User: How can a nanobody grip a largely helical surface where greasy side chains lie among charged ones? The target is a helix-turn-helix transcriptional regulator from Levilactobacillus.

Target: MKLKSIDDYADDLRQEDPNFDAKLADAEMNLKIAMGVKNLRAELGLTQKQFAELVGKSTSTIARIETGFDKASSQTLIDIAIKTHRTLNVQFDKIDVSMN

Starting nanobody: QVQLVESGGGLVQAGGSLRLSCAASGFTGIPQVMGWYRQAPGKQRELVAAIIGFDITIYADFVEGRFTISRGNAKNTVYLQMNSLSVEDTAVYYCATGTISSRRIRFDYWGQGTQVTVSS

Predicted starting complex, target first:
């Protein structure tokens, strides 16, 4: 008898909630942004407070973004890019779709 | 150096309740997905519950509303509130952390487990 995997349960939820994949994608994106911001700050050798001052945001805003649970607005990401002399790049890649 | 430490297991009478806790350490960030699995002697390890972020929850069918997964104020902590326990819930319960990639969920790190024993 085969046990259901977490992805099997997730597939059930997808059929019941049309927003489920949007919720997963949002969570994945928030993590990627958090790691990007944290890596940039580490590259610059700054504390969260110093980085926040550099980019014109509160320390709590930077801390929340770096948790991966809070959404950073497009304007916040643009401000970070401008103040750190970086470009902001966005790519839409095909997902790796397994045989269904 | 990722470590997951479970606690809260023990012996409880049928119909009783237990609350399991798991603390994750050694991450550079906060684990995005946390969950609980269980394994009874001679059986396969099976999903009990998972939580993505703070509010996206997945429960195995056998849970039937008896268990609740949640995250603590320390975002590296996950809880499993287990109510209305029966002998069939006797197992080693494992904490796990994971990630989302290509809209699929993967658990990468596992705890050592905590024993839950339900007596009739």
């Amino acid at each position: 008898m085969k046990l259901k995997s977490i992805d099997d349960y997730a597939d059930d939820l997808r059929q019941e909630d049309p927003n489920f994949d949007a919720k997963l994608a949002d969570a994945e994106m928030n993590l990627k942004i958090a790691m990007g911001v944290k890596n940039l700050r580490a590259e610059l050798g700054l504390t969260q407070k110093q980085f926040a001052e550099l980019v014109g945001k509160s320390t709590s805003t930077i801390a929340r973004i770096e948790t991966g649970f809070d959404k950073a607005s497009s304007q916040t990401l643009i401000d970070i890019a401008i103040k750190t002399h970086r470009t902001l790049n966005v790519q839409f890649d095909k997902i790796d779709v397994s045989m269904n | 150096q990722v470590q997951l430490v479970e606690s809260g297991g023990g012996l409880v009478q049928a119909g009783g309740s237990l609350r399991l806790s798991c603390a994750a350490s050694g991450f550079t960030g906060i684990p995005q997905v946390m969950g609980w699995y269980r394994q009874a002697p001679g059986k396969q390890r099976e999903l009990v519950a998972a939580i993505i972020g703070f509010d996206i929850t997945i429960y195995a069918d056998f849970v039937e509303g008896r268990f609740t997964i949640s995250r603590g104020n320390a975002k590296n902590t996950v809880y499993l509130q287990m109510n209305s326990l029966s002998v069939e819930d006797t197992a080693v319960y494992y904490c796990a952390t994971g990630t989302i990639s290509s809209r699929r969920i993967r658990f990468d790190y596992w705890g050592q487990g905590t024993q839950v024993t339900v007596s009739s």

Advisor: It must cover the hydrophobic patches while leaving charges paired or hydrated. All structures and binding effects here are predictions from modelled interfaces, not measurements. Numbering is sequential along each chain, not an antibody scheme. Each design mutates the template, the best binder so far.

User: Binder Ile30 in CDR1 contacts target Thr67 and Phe69; Ile100 in CDR3 contacts target Leu24 and Glu28. Is I30S/I100T worth pursuing?

Advisor: Not for binding, which is predicted to stay similar. Ser30 makes little contact and Thr100 keeps only target Glu28, so the lost packing seems dispensable.

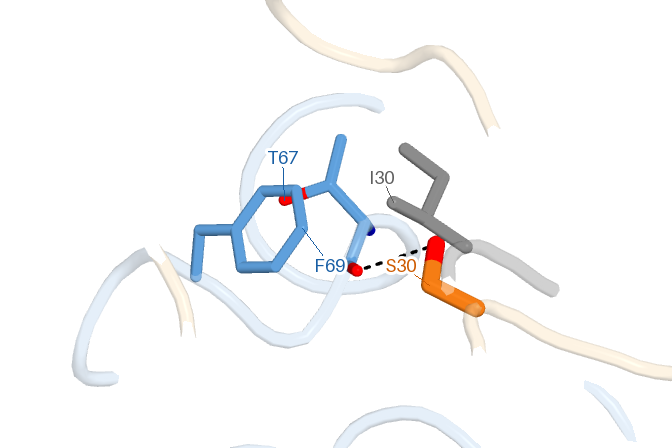
I30S near target Thr67 and Phe69, with the old side chain gray, the new orange and target residues blue. Dashes in these pictures mark polar contacts in a single prediction; the discussion ignores those that don't recur across predictions.

User: Binder Ala50 in CDR2 grazes target Ile6; Arg103 in CDR3 contacts target Asp21 and shares a backbone hydrogen bond with Arg14. Is A50K/R103S tighter, looser or the same?

Advisor: Far looser, by prediction. No reliable pose emerges, so contacts cannot explain why.

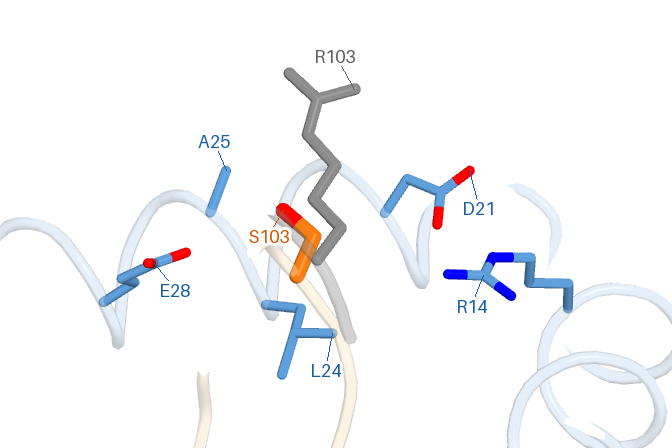
R103S near target Arg14 and Asp21.

User: Binder Ile58 in CDR2 covers target Ile6, Tyr9 and Leu13. In CDR3, Arg104 salt-bridges target Asp11, and Ile105 meets target Ile6 and Asp7. What's the verdict on I58P/R104K/I105V?

Advisor: Unfavorable: much weaker predicted binding, with no dependable pose. Proline might distort the binder's strand, but its effect is not isolated.

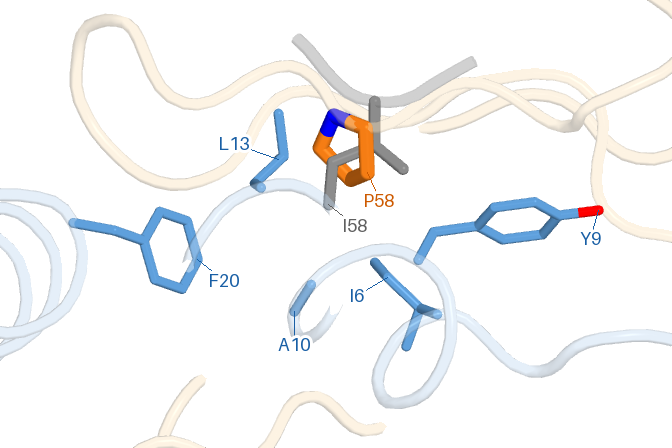
I58P near target Ile6, Tyr9 and Leu13.

User: Binder Ile30 contacts target Thr67 and Phe69, Gln32 target Leu31, and Ile105 target Ile6. How does I30M/Q32R/I105M change affinity?

Advisor: The model leaves it about unchanged. Both CDR1 positions lose packing, but Met105 preserves its contacts and binder Ala50 and Phe54 gain some, perhaps compensating.

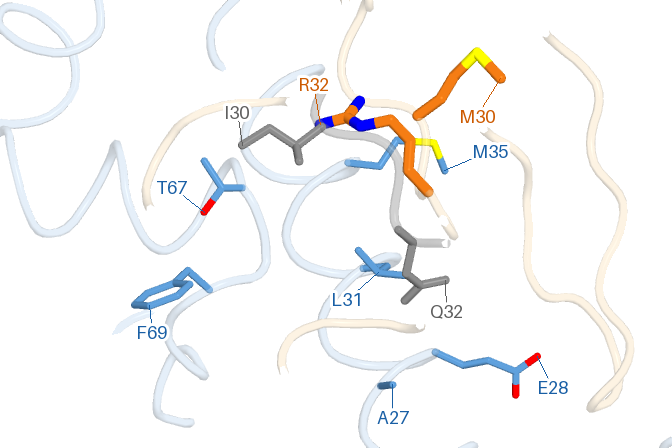
Q32R and I30M near target Leu31, Met35 and Thr67.

User: Binder Ile30 rests on target Thr67 and Phe69, Gly53 in CDR2 skims that phenylalanine, and Phe107 in CDR3 contacts target Ile6. Is I30V/G53L/F107M worth pursuing?

Advisor: Not for binding; little change is predicted. Val30 forms a backbone hydrogen bond with target Thr67 and Leu53 reaches target Ala27, possibly offsetting reduced coverage of Ile6.

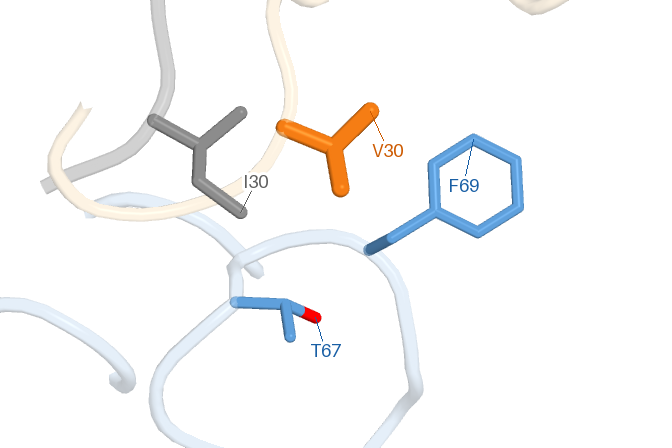
I30V near target Thr67 and Phe69.

User: Binder Ile30 and Gly53 border target Phe69; Ile56 in CDR2 lies against target Phe20 and Lys23. Is I30L/G53K/I56D tighter, looser or the same?

Advisor: Looser in the model, and the pose shifts. Lys53 salt-bridges target Asp26, but Asp56 approaches that same acid and loses Phe20. Repulsion and lost hydrophobic contact may outweigh the bridge.

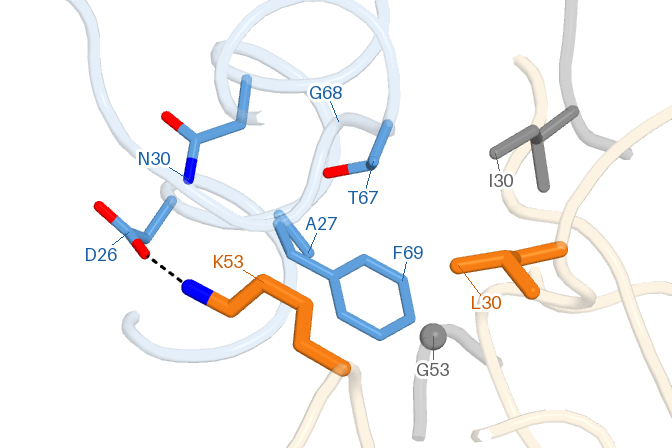
G53K and I30L near target Asp26, Thr67 and Phe69.

User: Binder Ile52 in CDR2 brushes target Leu24 and Ala27, while Ile30 and Gly53 adjoin target Phe69. What's the verdict on I30L/I52F/G53A?

Advisor: Indifferent: no real predicted change. Leu30 reaches target Leu31, Ala34 and Met35, Phe52 target Leu24, and Ala53 target Ala27. The contacts don't explain why this brings no gain.

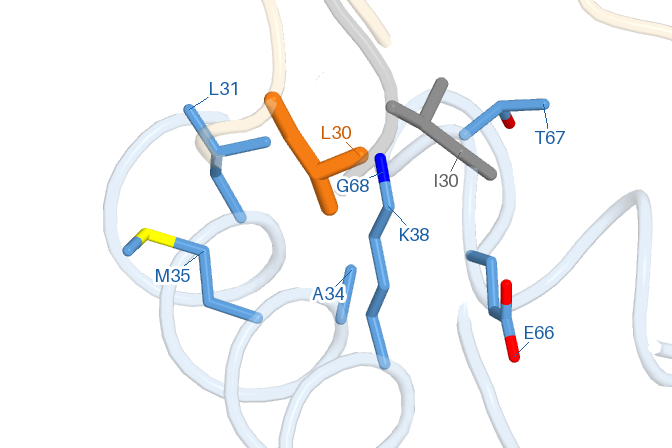
I30L near target Leu31, Ala34 and Met35, with the old binder overlaid on the new pose.

User: Binder Gly29, Gly53 and Ser102, one per CDR, only graze target Lys38, Phe69 and Glu28, respectively. How does G29F/G53Q/S102D change affinity?

Advisor: It is predicted to rise, and this becomes the template. Phe29 covers target Leu31, Ala34, Met35 and Lys38. Gln53 hydrogen-bonds to the target's Gly68 backbone, and Asp102 makes a backbone hydrogen bond with target Glu28 despite their like charges. Burial and hydrogen bonding may both contribute.

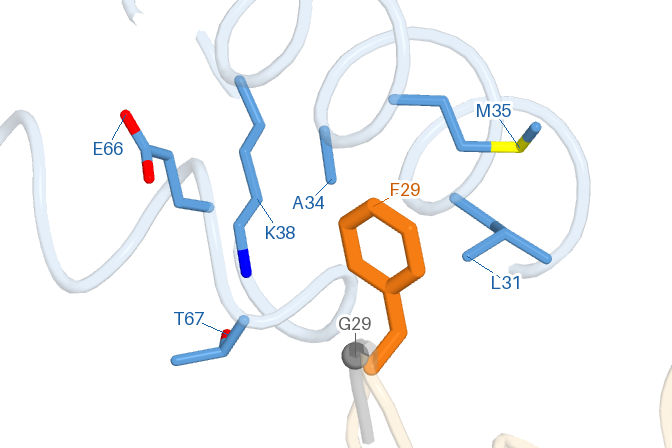
G29F near target Leu31, Ala34, Met35 and Lys38.

User: Binder Phe29 covers that patch, Ile56 target Phe20 and Lys23, and Phe107 target Ile6. Is F29H/I56V/F107M worth pursuing?

Advisor: Not for binding, which is modelled as similar. Met107 makes little contact, but His29 and Val56 preserve their packing, which may suffice, and His29 hydrogen-bonds to the target's Glu66 backbone.

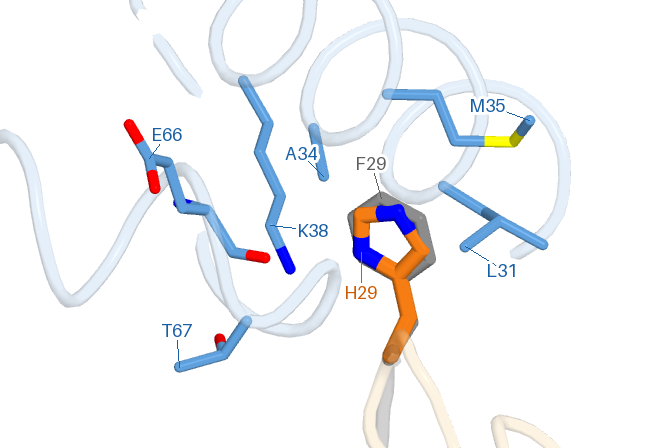
F29H near target Leu31, Met35 and Glu66.

User: Binder Phe29 sits over target Ala34 and its neighbors; Ala50 skims target Ile6, where Phe107 rests. Is F29Y/A50W/F107Y tighter, looser or the same?

Advisor: Looser, as computed. Tyr29 hydrogen-bonds to target Asn39 but loses Ala34. Trp50 and Tyr107 both meet target Ile6, possibly crowding it.

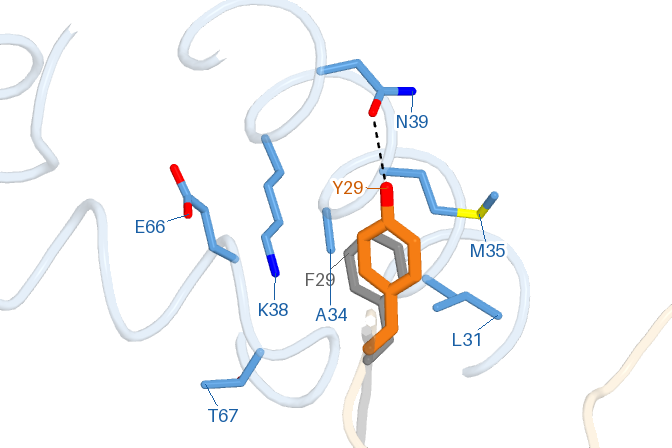
F29Y near target Ala34 and Asn39.

User: Binder Phe29 covers the target's Leu31 patch, while Gln53 and Phe54 contact target Phe69. What's the verdict on F29G/Q53V/F54G?

Advisor: Unfavorable: weaker predicted binding. Both glycines give up packing, and Val53 touches target Ala27 but lacks the Gly68 hydrogen bond. Less burial and floppier loops are plausible causes.

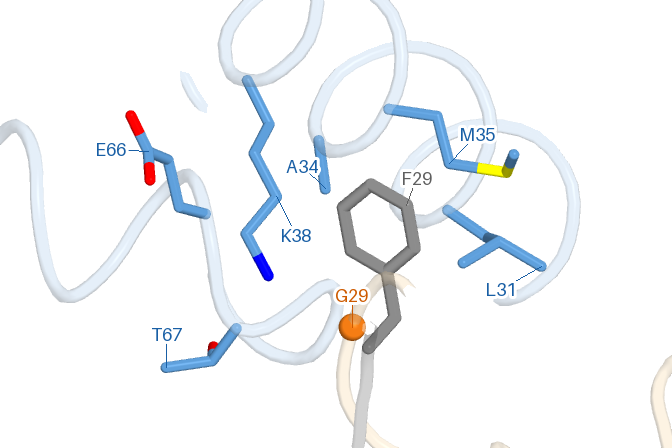
F29G near target Leu31, Met35 and Glu66.

User: Binder Arg103 contacts target Arg14, Asp21 and Ile95; Arg104 now touches target Met99. How does R103Y/R104H change affinity?

Advisor: It is expected to stay about level. Tyr103 keeps those contacts and His104 only brushes the target, suggesting neither positive charge is essential.

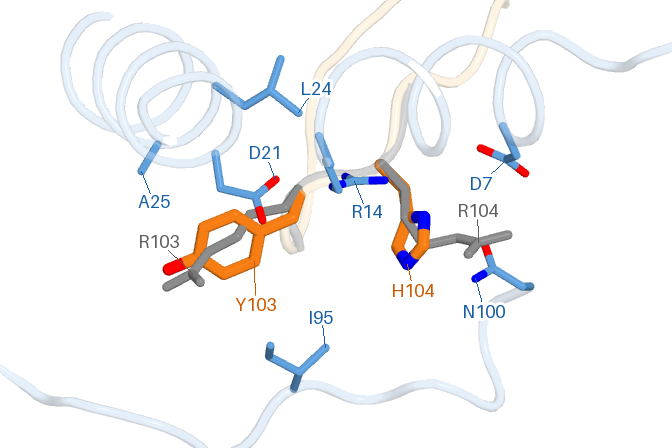
R103Y and R104H near target Asp7, Arg14 and Asp21.

User: Binder Pro31 in CDR1 grazes target Phe69, and Ile52 now rests on target Leu24. Is P31G/I52S worth pursuing?

Advisor: No, predicted binding is far worse. Without a trustworthy pose, lost loop stiffness and hydrophobic bulk are only guesses at the cause.

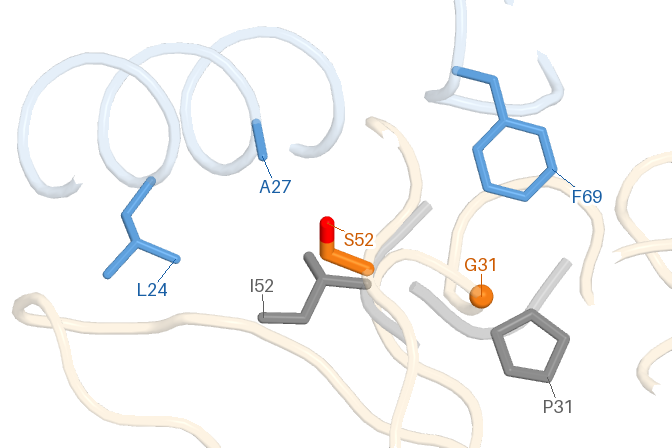
I52S and P31G near target Leu24, Ala27 and Phe69.

User: Binder Thr28, Phe54 and Ile100 contact target Lys38, Phe69 and Leu24, respectively. Is T28R/F54S/I100T tighter, looser or the same?

Advisor: Tighter by prediction, making this the template. Arg28 and Ser54 touch only lightly, and Thr100 meets target Glu28. Binder Ile30 takes over target Leu31, Ala34 and Met35 from Phe29. CDR1 may seat better, though the contacts give no clear explanation.

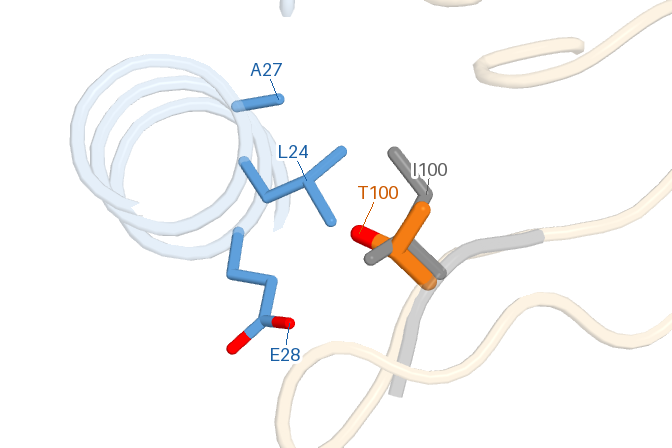
I100T near target Leu24, Ala27 and Glu28.

User: Binder Ile52 now skims target Leu24 and Ala27; Arg106 in CDR3 has no consistent partner. What's the verdict on I52L/R106V?

Advisor: Unfavorable: weaker computed binding. Leu52 reaches target Phe20, Val106 stays unengaged, and binder Thr100 loses target Glu28. Altered side-chain shape may displace neighboring loops.

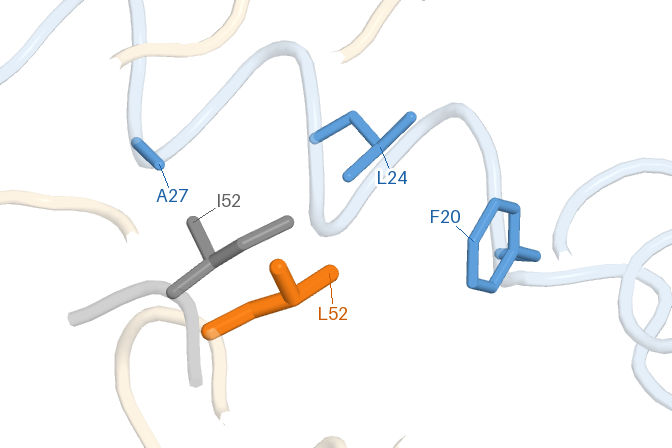
I52L near target Phe20, Leu24 and Ala27.

User: Binder Ile30 covers the target's Leu31 patch. Ile58 contacts target Ile6, Tyr9 and Leu13, and binder Tyr59 brushes Tyr9. How does I30Y/I58L/Y59L change affinity?

Advisor: Probably very little, the model suggests. Tyr30 moves to target Thr67 and Phe69, Leu58 trades target Ile6 for Ala10, and Leu59 stays peripheral. These exchanges may balance.

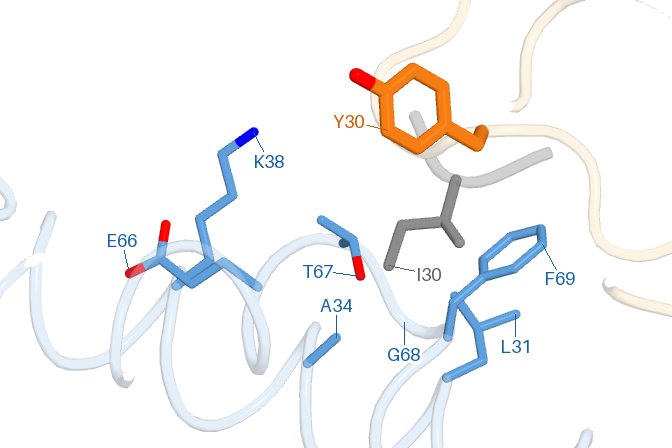
I30Y near target Leu31, Thr67 and Phe69.

User: In CDR3, binder Ser101 grazes target Glu28, and Arg106 lacks a lasting contact. Is S101P/R106V worth pursuing?

Advisor: Yes, it is predicted to bind better and becomes the template. Neither new residue adds contact, but binder Gln32 and Thr100 gain hydrogen bonds to the target backbone at Gly68 and Leu24, respectively. Proline may preorganize CDR3, though neither mutation is tested alone.

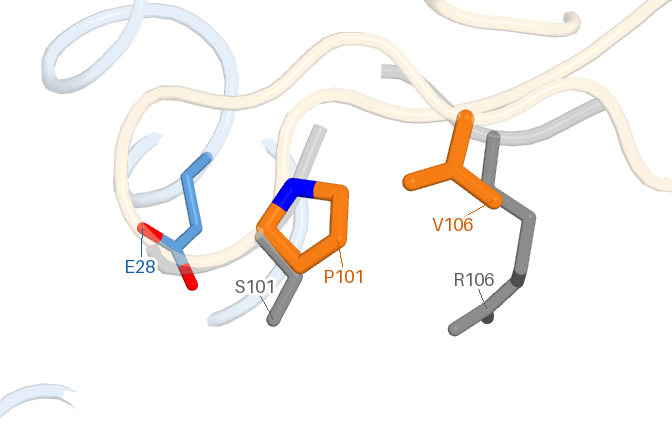
S101P and R106V, shown with target Glu28.

User: Which design is best overall?

Advisor: This template, which carries G29F/G53Q/S102D, T28R/F54S/I100T and S101P/R106V. It has a confidently modelled interface and is predicted to bind far better than the start.

Final nanobody: QVQLVESGGGLVQAGGSLRLSCAASGFRFIPQVMGWYRQAPGKQRELVAAIIQSDITIYADFVEGRFTISRGNAKNTVYLQMNSLSVEDTAVYYCATGTTPDRRIVFDYWGQGTQVTVSS

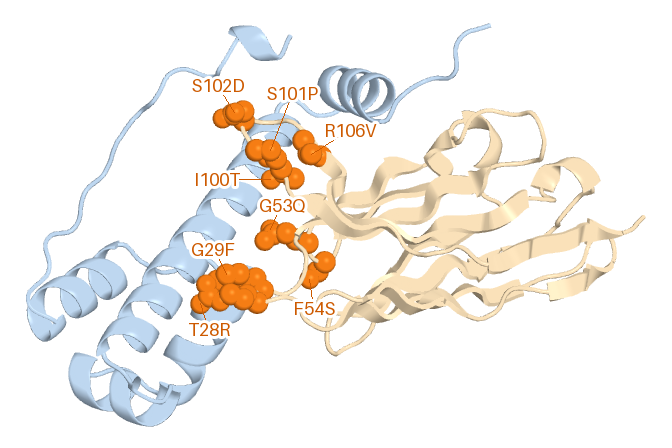
The final complex, with the target pale blue, the binder pale orange and changed side chains as orange spheres.

User: What does this target want from a binder?

Advisor: The predictions favor hydrophobic side chains at binder positions 47, 58, 105 and 107, over the patch formed by target Ile6, Tyr9 and Leu13, with binder Asp61 pairing with target Lys4. They also favor polar residues that can pack: binder Gln32 and Gln53 around target Ala27 and the Gly68–Phe69 loop, and binder Thr100 hydrogen-bonding to the target backbone, perhaps steadied by Pro101. Binder position 30 tolerates varied side chains, and extra contact alone guarantees nothing.

They disfavor designs with bulky residues at binder position 50, serine or leucine at 52, aspartate at 56, proline at 58, or glycine replacing loop aromatics or Pro31. Each warning is tentative, because every mutation comes with others.